# Reshaping an antibody interface against an Nlp family regulator

The target was an Nlp family transcriptional regulator from Rhodospirillales, possibly just one domain of it: MALANQHPEDVKAAVRKTGITLTALGIRAGIPGATVRKCLYTPCPKGNRVVADYLGLDLFALWPEWYDRDGNRLSSRSRKTSAARSAGHRQKAAAA

The starting binder was an antibody Fv, numbered sequentially along each chain: VH: EVQLQQSGPELVKPGASVKVSCKASGYTFTDYPLYWVKQNHGESLEWIAYIDTFNGDTFYNQKFQGKATVTLDKSSSTAFMHLNSLTSEDSAVYYCARIHGALGFWGQGTLVTVSA VL: QAVVTQESALTTSPGETVTLTCRSSTGAALDSYGVNWVQEKPDHLFSGLIGVLNYRAPGVPARFSGSLTGDKAVLTITGAQTEDEAIYFCALFDDGHLVFGGGTKLTVL

Predicted complex (target, then binder):
């Protein structure tokens, strides 16, 4: 199965289930709320790390289209190619 | 090392109040909310309250509205839960807990015994 | 009543695979972002096992795994060990609220 990013609304909901909003998470991390929200739609390593750390996940678990298993950012060309090749098979995102 | 250190056991009479503390160490206190949980003598767990340690926002289980009040002292990295008008049904072990994806970090528990 | 229900007790043997179930009492779908598994060992020793997206908490042995189908979350212990004798709670996060299942007492004989 292709590995796909978690849907932005699912990530928002995951944070909200713990009792805070993405904006509140951003404020305590010193990141504007708009930036935290944008990081769900486009690679933004600082905002992406804040969300992943809060949820107790690695970056690959949330955004396999943007990051490799070591948390290194894929190039924009590589990210597009990886997502396209993976689209035929969806695998459960899991961290070791 | 993340630790949640709770205050010691309480033996009190019906009608009294107690204040349970939960001191956090090993992380930035305001980065994660805290959850308060009651463990009944039959081993069941009930959620009591949530507090956002950054802004002080609280949510209570409706069952504990009026019974429990949760507060903070950010300078000491400590959360408090005040239980009023105690009855024998309030005899339990009380925990604070913090998330890390899961409810991964728990205090050691505070035994409250209400006895005439 | 809890929104989720669990078996009250299960017995297994060392080396066996055992599954613990956490089912929505309303039949509503559970989702892997809100379901947690917590272990209680003797002397009130609580630790998180499984969290968001069925991730194992740090230090949790690989024999523990979580899965979710519809209204049912399952904790699987593949090759149970005697130290796994404990009480297991599922917990559901919902908008800052927590709902615990009744807990399953696992005996390993």
């Amino acid at each position: 199965m292709a590995l796909a990013n978690q849907h932005p609304e699912d990530v928002k909901a995951a944070v909200r289930k713990t009792g805070i909003t993405l904006t509140a998470l951003g404020i305590r991390a010193g990141i504007p709320g708009a930036t935290v929200r944008k990081c769900l739609y486009t690679p933004c390593p600082k905002g992406n790390r804040v969300v992943a750390d809060y949820l107790g996940l690695d970056l690959f678990a949330l955004w396999p289209e943007w990051y490799d298993r070591d948390g290194n950012r894929l190039s924009s060309r590589s990210r597009k190619t990886s997502a396209a090749r993976s689209a035929g098979h969806r695998q459960k995102a899991a961290a070791a | 090392e993340v630790q949640l250190q709770q205050s010691g056991p309480e033996l009190v009479k019906p009608g009294a109040s107690v204040k349970v503390s939960c001191k956090a160490s090993g992380y930035t206190f305001t980065d994660y909310p805290l959850y308060w949980v009651k463990q009944n003598h039959g081993e069941s767990l009930e959620w009591i309250a949530y507090i956002d340690t950054f802004n002080g926002d609280t949510f209570y289980n409706q069952k504990f509205q009026g019974k429990a009040t949760v507060t903070l002292d950010k300078s000491s990295s400590t959360a408090f839960m005040h239980l009023n008008s105690l009855t024998s049904e309030d005899s339990a072990v009380y925990y604070c807990a913090r998330i890390h994806g899961a409810l991964g970090f728990w205090g050691q528990g505070t035994l409250v015994t209400v006895s005439a | 009543q809890a929104v989720v229900t669990q078996e009250s007790a299960l017995t297994t043997s060392p080396g066996e695979t055992v599954t613990l179930t956490c089912r929505s009492s309303t039949g509503a779908a559970l989702d892997s972002y809100g379901v947690n598994w917590v272990q209680e060992k003797p002397d009130h020793l609580f630790s998180g096992l499984i969290g968001v997206l069925n991730y194992r908490a740090p230090g949790v042995p690989a024999r523990f795994s979580g899965s979710l189908t519809g209204d049912k979350a399952v904790l699987t212990i593949t090759g149970a060990q005697t130290e796994d004798e404990a009480i297991y709670f599922c917990a559901l996060f919902d908008d800052g609220h927590l709902v615990f299942g009744g807990g399953t007492k696992l005996t390993v004989l």

The site spanned the target's D10–T18 helical stretch, the following loop, I27 and R28, and the region around Y54–L57. The heavy chain lay against target T18, G19, I27, R28 and Y54, while the light chain surrounded target K17 and reached Q6 and L57.

All structures and binding effects here came from prediction, so they are plausible guesses rather than measurements. A script chose the replacements, and each mutant was compared with the best design so far, called the template.

## 1. Heavy Y35F + heavy F54V

This mutant was expected to be a much weaker binder. Heavy Y35 had hydrogen-bonded to the target T18 backbone, and heavy F54 had rested against target I27 and R28. Losing the hydroxyl or the ring could have mattered, but no reliable pose emerged.

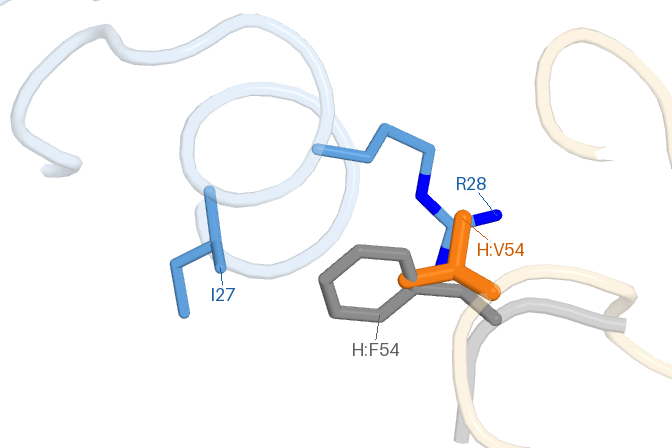
Heavy F54V laid onto the template's pose near target I27 and R28, with the old side chain gray, the new one orange and target residues blue. Each close-up shows one of several predicted models, with close polar atoms joined by dashes; a bond that most other predictions lack is treated as absent in the text.

## 2. Heavy Y50I + light Y33S

The prediction here was a weaker binder. Heavy I50 lost tyrosine's hydrogen bond to the target G19 backbone. Light S33 hydrogen-bonded to target K17 but no longer reached Q6 or D10, so the smaller side chains probably covered too little surface.

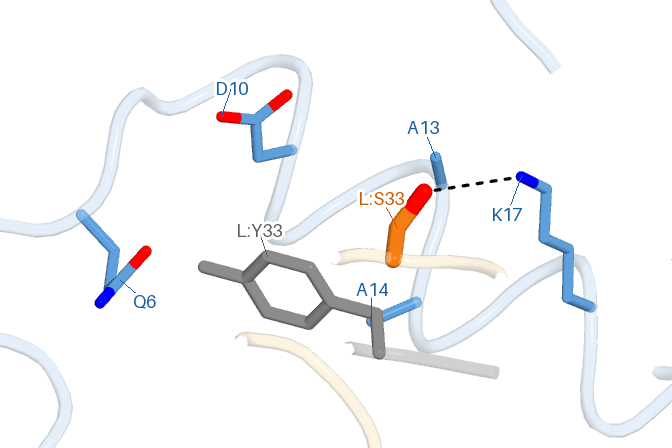
Light Y33S with target Q6, D10, A13, A14 and K17.

## 3. Heavy D31N + light D95E

This pair was expected to make a stronger binder and became the template. Heavy N31 remained peripheral, and light E95 kept the salt bridge to target R16 and backbone bond to K17. Heavy Y50 took over from heavy Y35 in bonding to the target T18 backbone. The replacements' own contacts did not explain the gain.

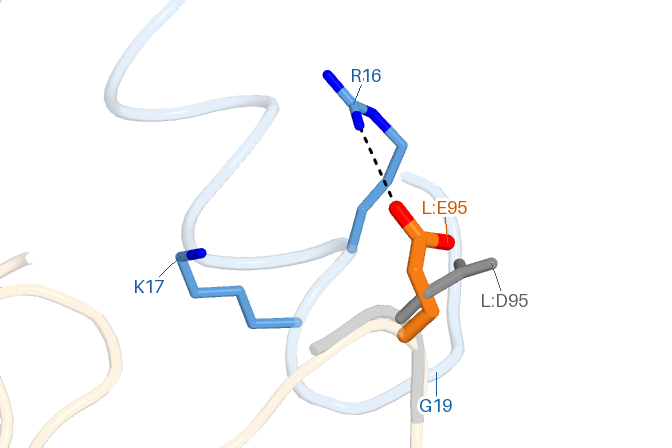
Light D95E with target R16, K17 and G19.

## 4. Light V52Y + light L53I

A weaker binder was expected. Light Y52 moved from target L57 to A14 and L55, while light I53 kept leucine's partners. Heavy Y50 stopped packing against target T18, and light Y33 against K17, perhaps because the added bulk nudged the interface.

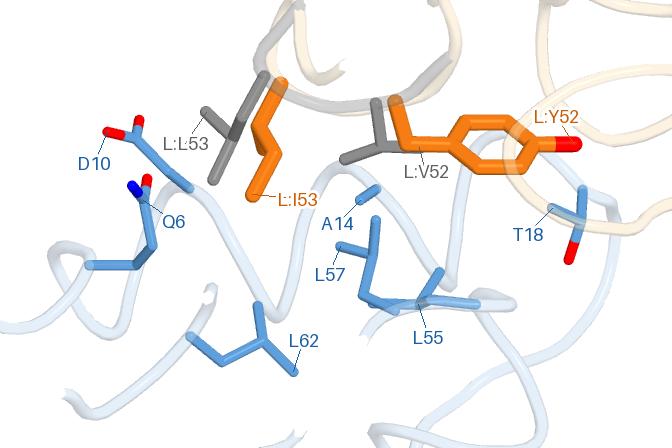
Light V52Y + light L53I near target Q6, A14, L55 and L57, with the old binder laid onto the new pose.

## 5. Heavy Y50V + heavy D52A

These replacements were expected to give a much weaker binder. Valine could not replicate heavy Y50's hydrogen bonds to the target T18 and G19 backbone, nor alanine heavy D52's salt bridge to target R28. The model found no dependable arrangement.

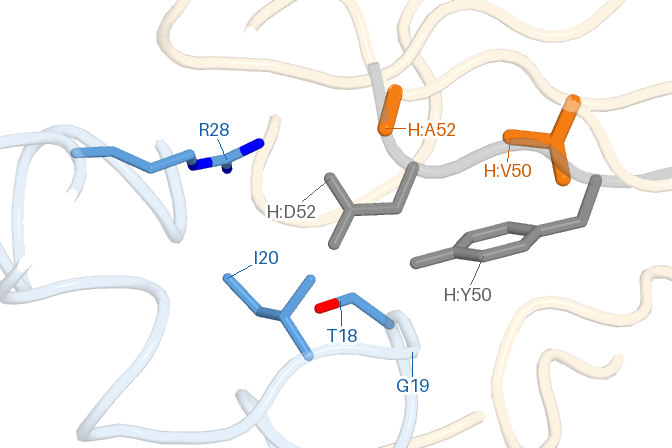
Heavy Y50V + heavy D52A with target T18, G19, I20 and R28.

## 6. Heavy I99N + light G96D

This mutant came out as a much weaker predicted binder. Polar heavy N99 kept isoleucine's contact with target T18 but lost Y54. Light D96 lost glycine's backbone bond to target K17, possibly because aspartate allows fewer backbone shapes. Heavy Y50's hydrogen bonds also disappeared.

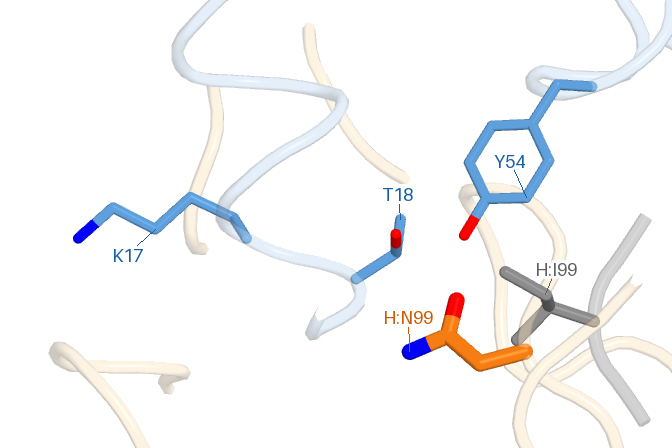
Heavy I99N with target K17, T18 and Y54.

## 7. Heavy Y50I + heavy F59Y

The expectation was a much weaker binder. Heavy I50 only grazed target T18, and heavy Y59 stayed as marginal as phenylalanine had been. The missing heavy Y50 ring and hydroxyl seemed the likelier cause, though neither replacement was tested alone.

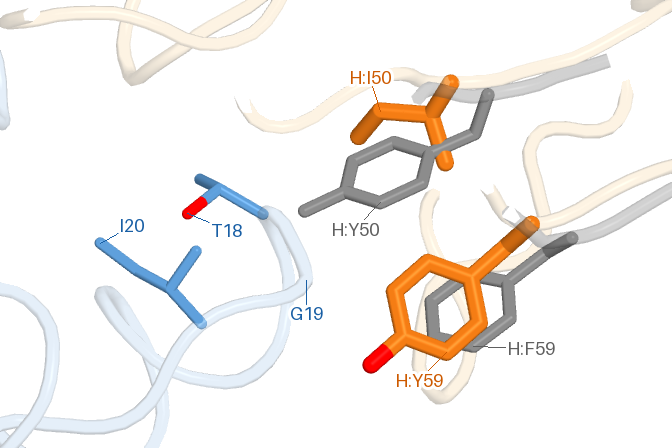
Heavy Y50I + heavy F59Y with target T18, G19 and I20.

## 8. Light F93H + light E95L

Together these were expected to produce a weaker binder. Light H93 still lay against target K17, but uncharged light L95 gave up the salt bridge to target R16. The pose shifted, and heavy Y50 lost its hold on target G19.

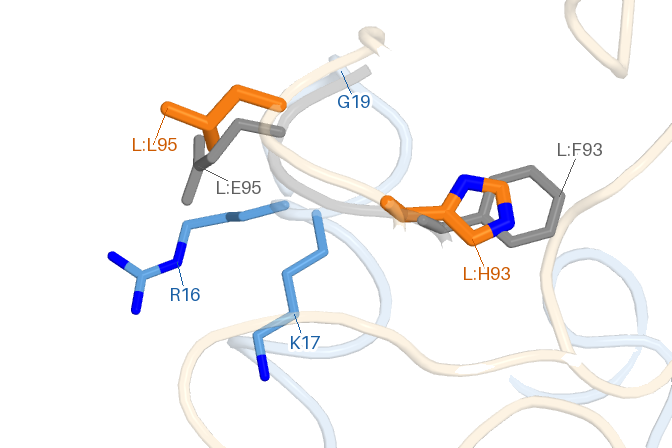
Light F93H + light E95L with target R16, K17 and G19.

## 9. Heavy Y32M + heavy G101L

The model pointed to a much weaker binder. Heavy M32 lost tyrosine's packing against target Y54. Heavy L101 gained contact with target T18 and L55, but heavy F54 left target I27 and light L53 left target L57. Filling the space at glycine may have pushed other contacts apart.

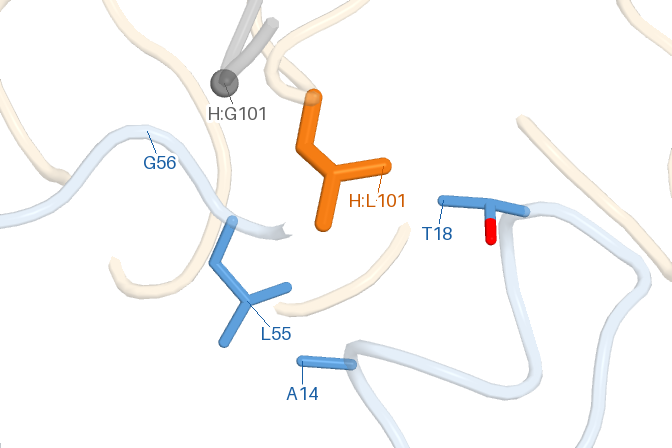
Heavy G101L with target A14, T18, L55 and G56.

## 10. Heavy H100Q + light Y33M

A stronger binder was expected, and this mutant became the template. Heavy Q100 kept histidine's contact with target G56 and added a hydrogen bond to the target D53 backbone. Light M33 lost the bond to target Q6 but added A13 to its contacts with D10, A14 and K17. Flexible methionine plausibly suited this alanine-rich helix face.

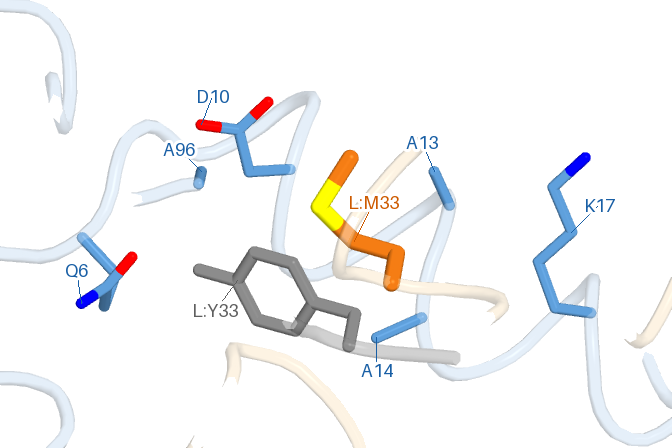
Light Y33M with target Q6, D10, A13, A14 and K17.

## 11. Heavy D52G + heavy F54K

This combination was expected to be a much weaker binder, and its pose was unresolved. It removed the acid paired with target R28 and swapped the ring against target I27 and R28 for a positive charge, which could have repelled the arginine.

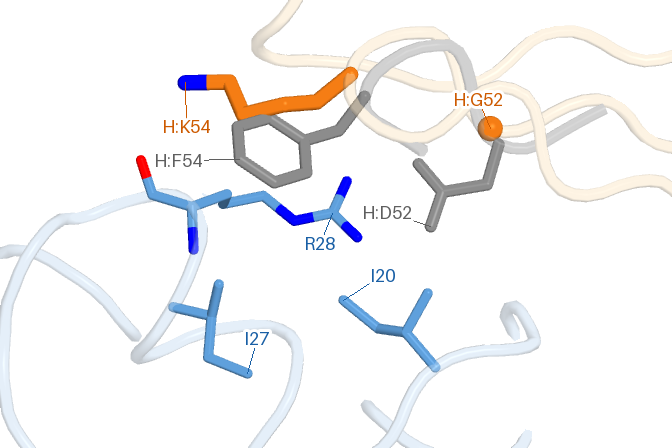
Heavy D52G + heavy F54K laid onto the template's pose near target I20, I27 and R28.

## 12. Heavy G101R + light L53W

Here the forecast was a much weaker binder. Heavy G101 had sat near target Y54 and L55, and light L53 against target Q6. Either large replacement might have crowded the interface, but the pose was too uncertain to tell.

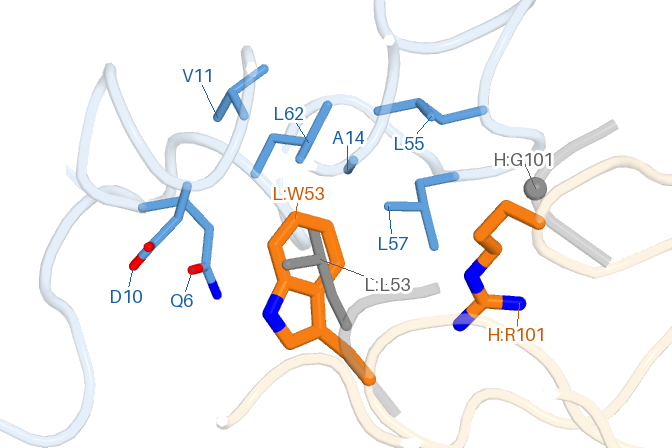
Heavy G101R + light L53W with target Q6, D10, V11, A14, L55 and L57.

## 13. Light D31Q + light D94W

The mutant was expected to be a weaker binder. In this template both positions only brushed target K17, as did their replacements. Removing negative charge near the lysine may have cost some attraction, and light M33 also lost contact with target A14.

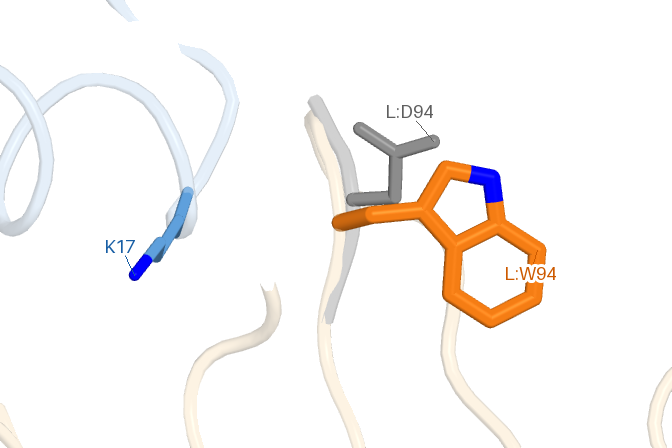
Light D94W with target K17.

## 14. Light M33Y + light D94Y

This pair was expected to be about as strong a binder as the template, which was kept. Light Y33 regained its bond to target Q6 and lost A13, while light Y94 made no lasting contact. Methionine and tyrosine thus both seemed workable at light 33.

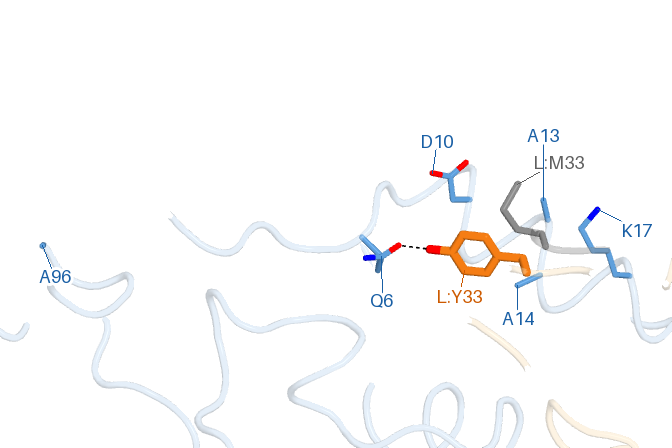
Light M33Y with target Q6, D10, A13, A14 and K17.

## 15. Heavy P33W + light Y55F

A much weaker binder was predicted. Heavy W33 lay against target G19 and I20 instead of Y54, and heavy Y32 and heavy Y50 lost contacts, suggesting crowding. Light F55 kept its packing but lacked the hydroxyl, and the hydrogen bonds to target Q6 and the A61 backbone vanished.

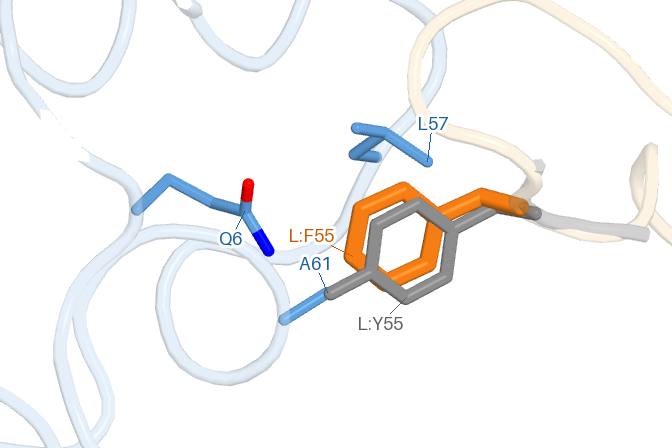
Light Y55F with target Q6, L57 and A61.

## 16. Heavy Y32R + heavy Y50E

These changes were expected to yield a much weaker binder. Heavy Y32 had engaged target D53 and Y54, and heavy Y50 target T18 and G19. Both charged replacements hardly reached those partners, presumably lacking the rings' broad packing surfaces.

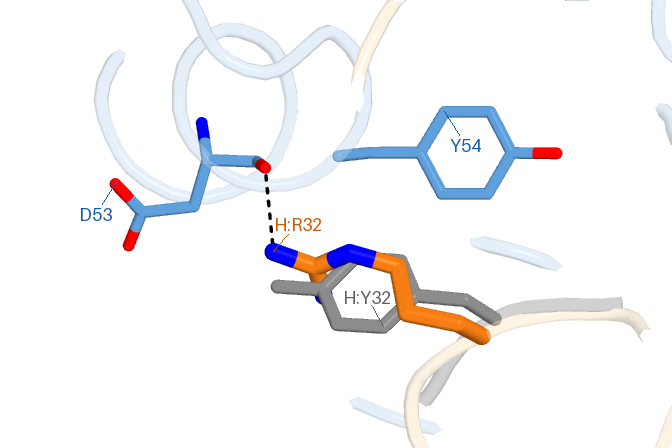
Heavy Y32R with target D53 and Y54.

## 17. Heavy F54V + heavy Q100N

The result was a much weaker predicted binder. Heavy V54 lost target I27 and R28, heavy N100 lost target D53 and G56, and the pose moved. Both side chains may simply have been too short.

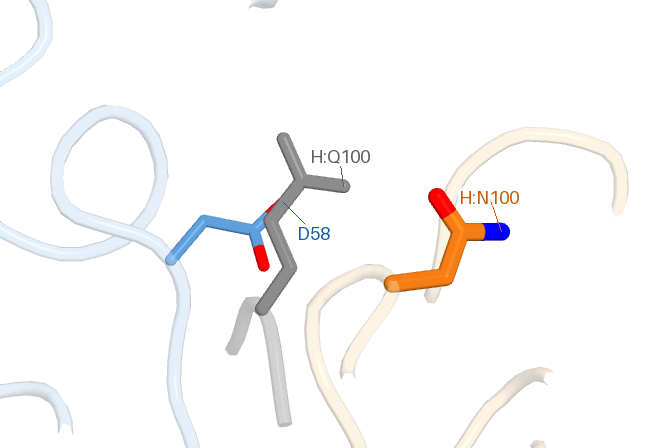
Heavy Q100N near target D58, with the old binder laid onto the new pose.

## 18. Heavy L103N + light L53F

This mutant was expected to be a stronger binder and became the template. Heavy N103 only skimmed target G56, while heavy Q100 shifted onto target T18 and Y54. Light F53 extended leucine's contact with target Q6 to D10, V11, A14 and L62. Its ring plausibly filled this largely nonpolar patch, although its contribution was not isolated.

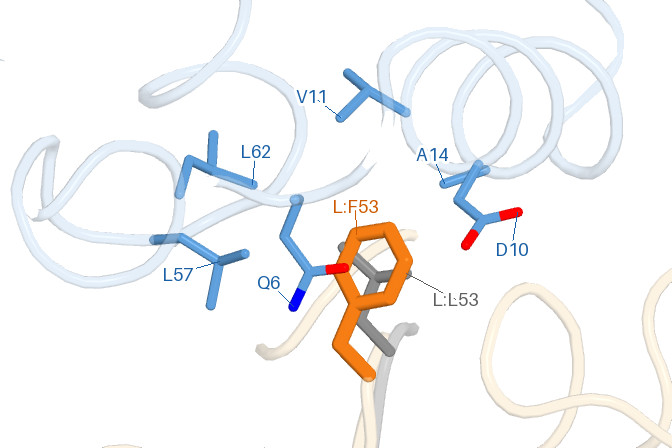
Light L53F with target Q6, D10, V11, A14, L57 and L62.

## The final design

Mutant 18 was the best overall, carrying heavy D31N + H100Q + L103N and light Y33M + L53F + D95E. It had a confidently predicted interface and was expected to be a much stronger binder than the start.

Its sequence was: VH: EVQLQQSGPELVKPGASVKVSCKASGYTFTNYPLYWVKQNHGESLEWIAYIDTFNGDTFYNQKFQGKATVTLDKSSSTAFMHLNSLTSEDSAVYYCARIQGANGFWGQGTLVTVSA VL: QAVVTQESALTTSPGETVTLTCRSSTGAALDSMGVNWVQEKPDHLFSGLIGVFNYRAPGVPARFSGSLTGDKAVLTITGAQTEDEAIYFCALFDEGHLVFGGGTKLTVL

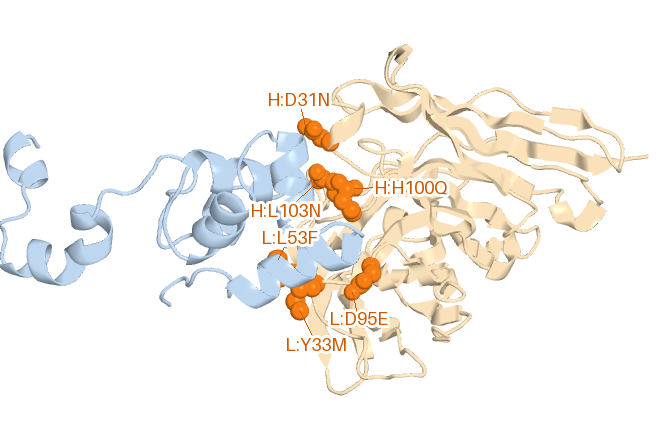
The final complex, with the target pale blue, the binder pale orange and side chains that differ from the start as orange spheres.

## What this target wants

Because replacements came in pairs, the lessons for single positions remained inferences. On the heavy chain, the predictions favored Y50 for packing and hydrogen bonding at target T18 and G19, acidic D52 and aromatic F54 at target R28, and Y32 with compact P33 against target Y54. Every mutant that altered one of these fared worse. They also favored nonpolar heavy I99, glutamine's reach at heavy 100 and glycine at heavy 101.

On the light chain, they favored methionine or tyrosine at 33 along the target helix, phenylalanine at 53 by target V11, A14 and L62, and tyrosine at 55 by target L57 and A61. Around target R16 and K17, the preferred set was acidic light D31 and E95, aromatic light F93 and flexible light G96.

The predictions argued against shrinking the interface aromatics or making them charged, removing acids near the target's basic residues, and adding bulk at heavy 33 or heavy 101.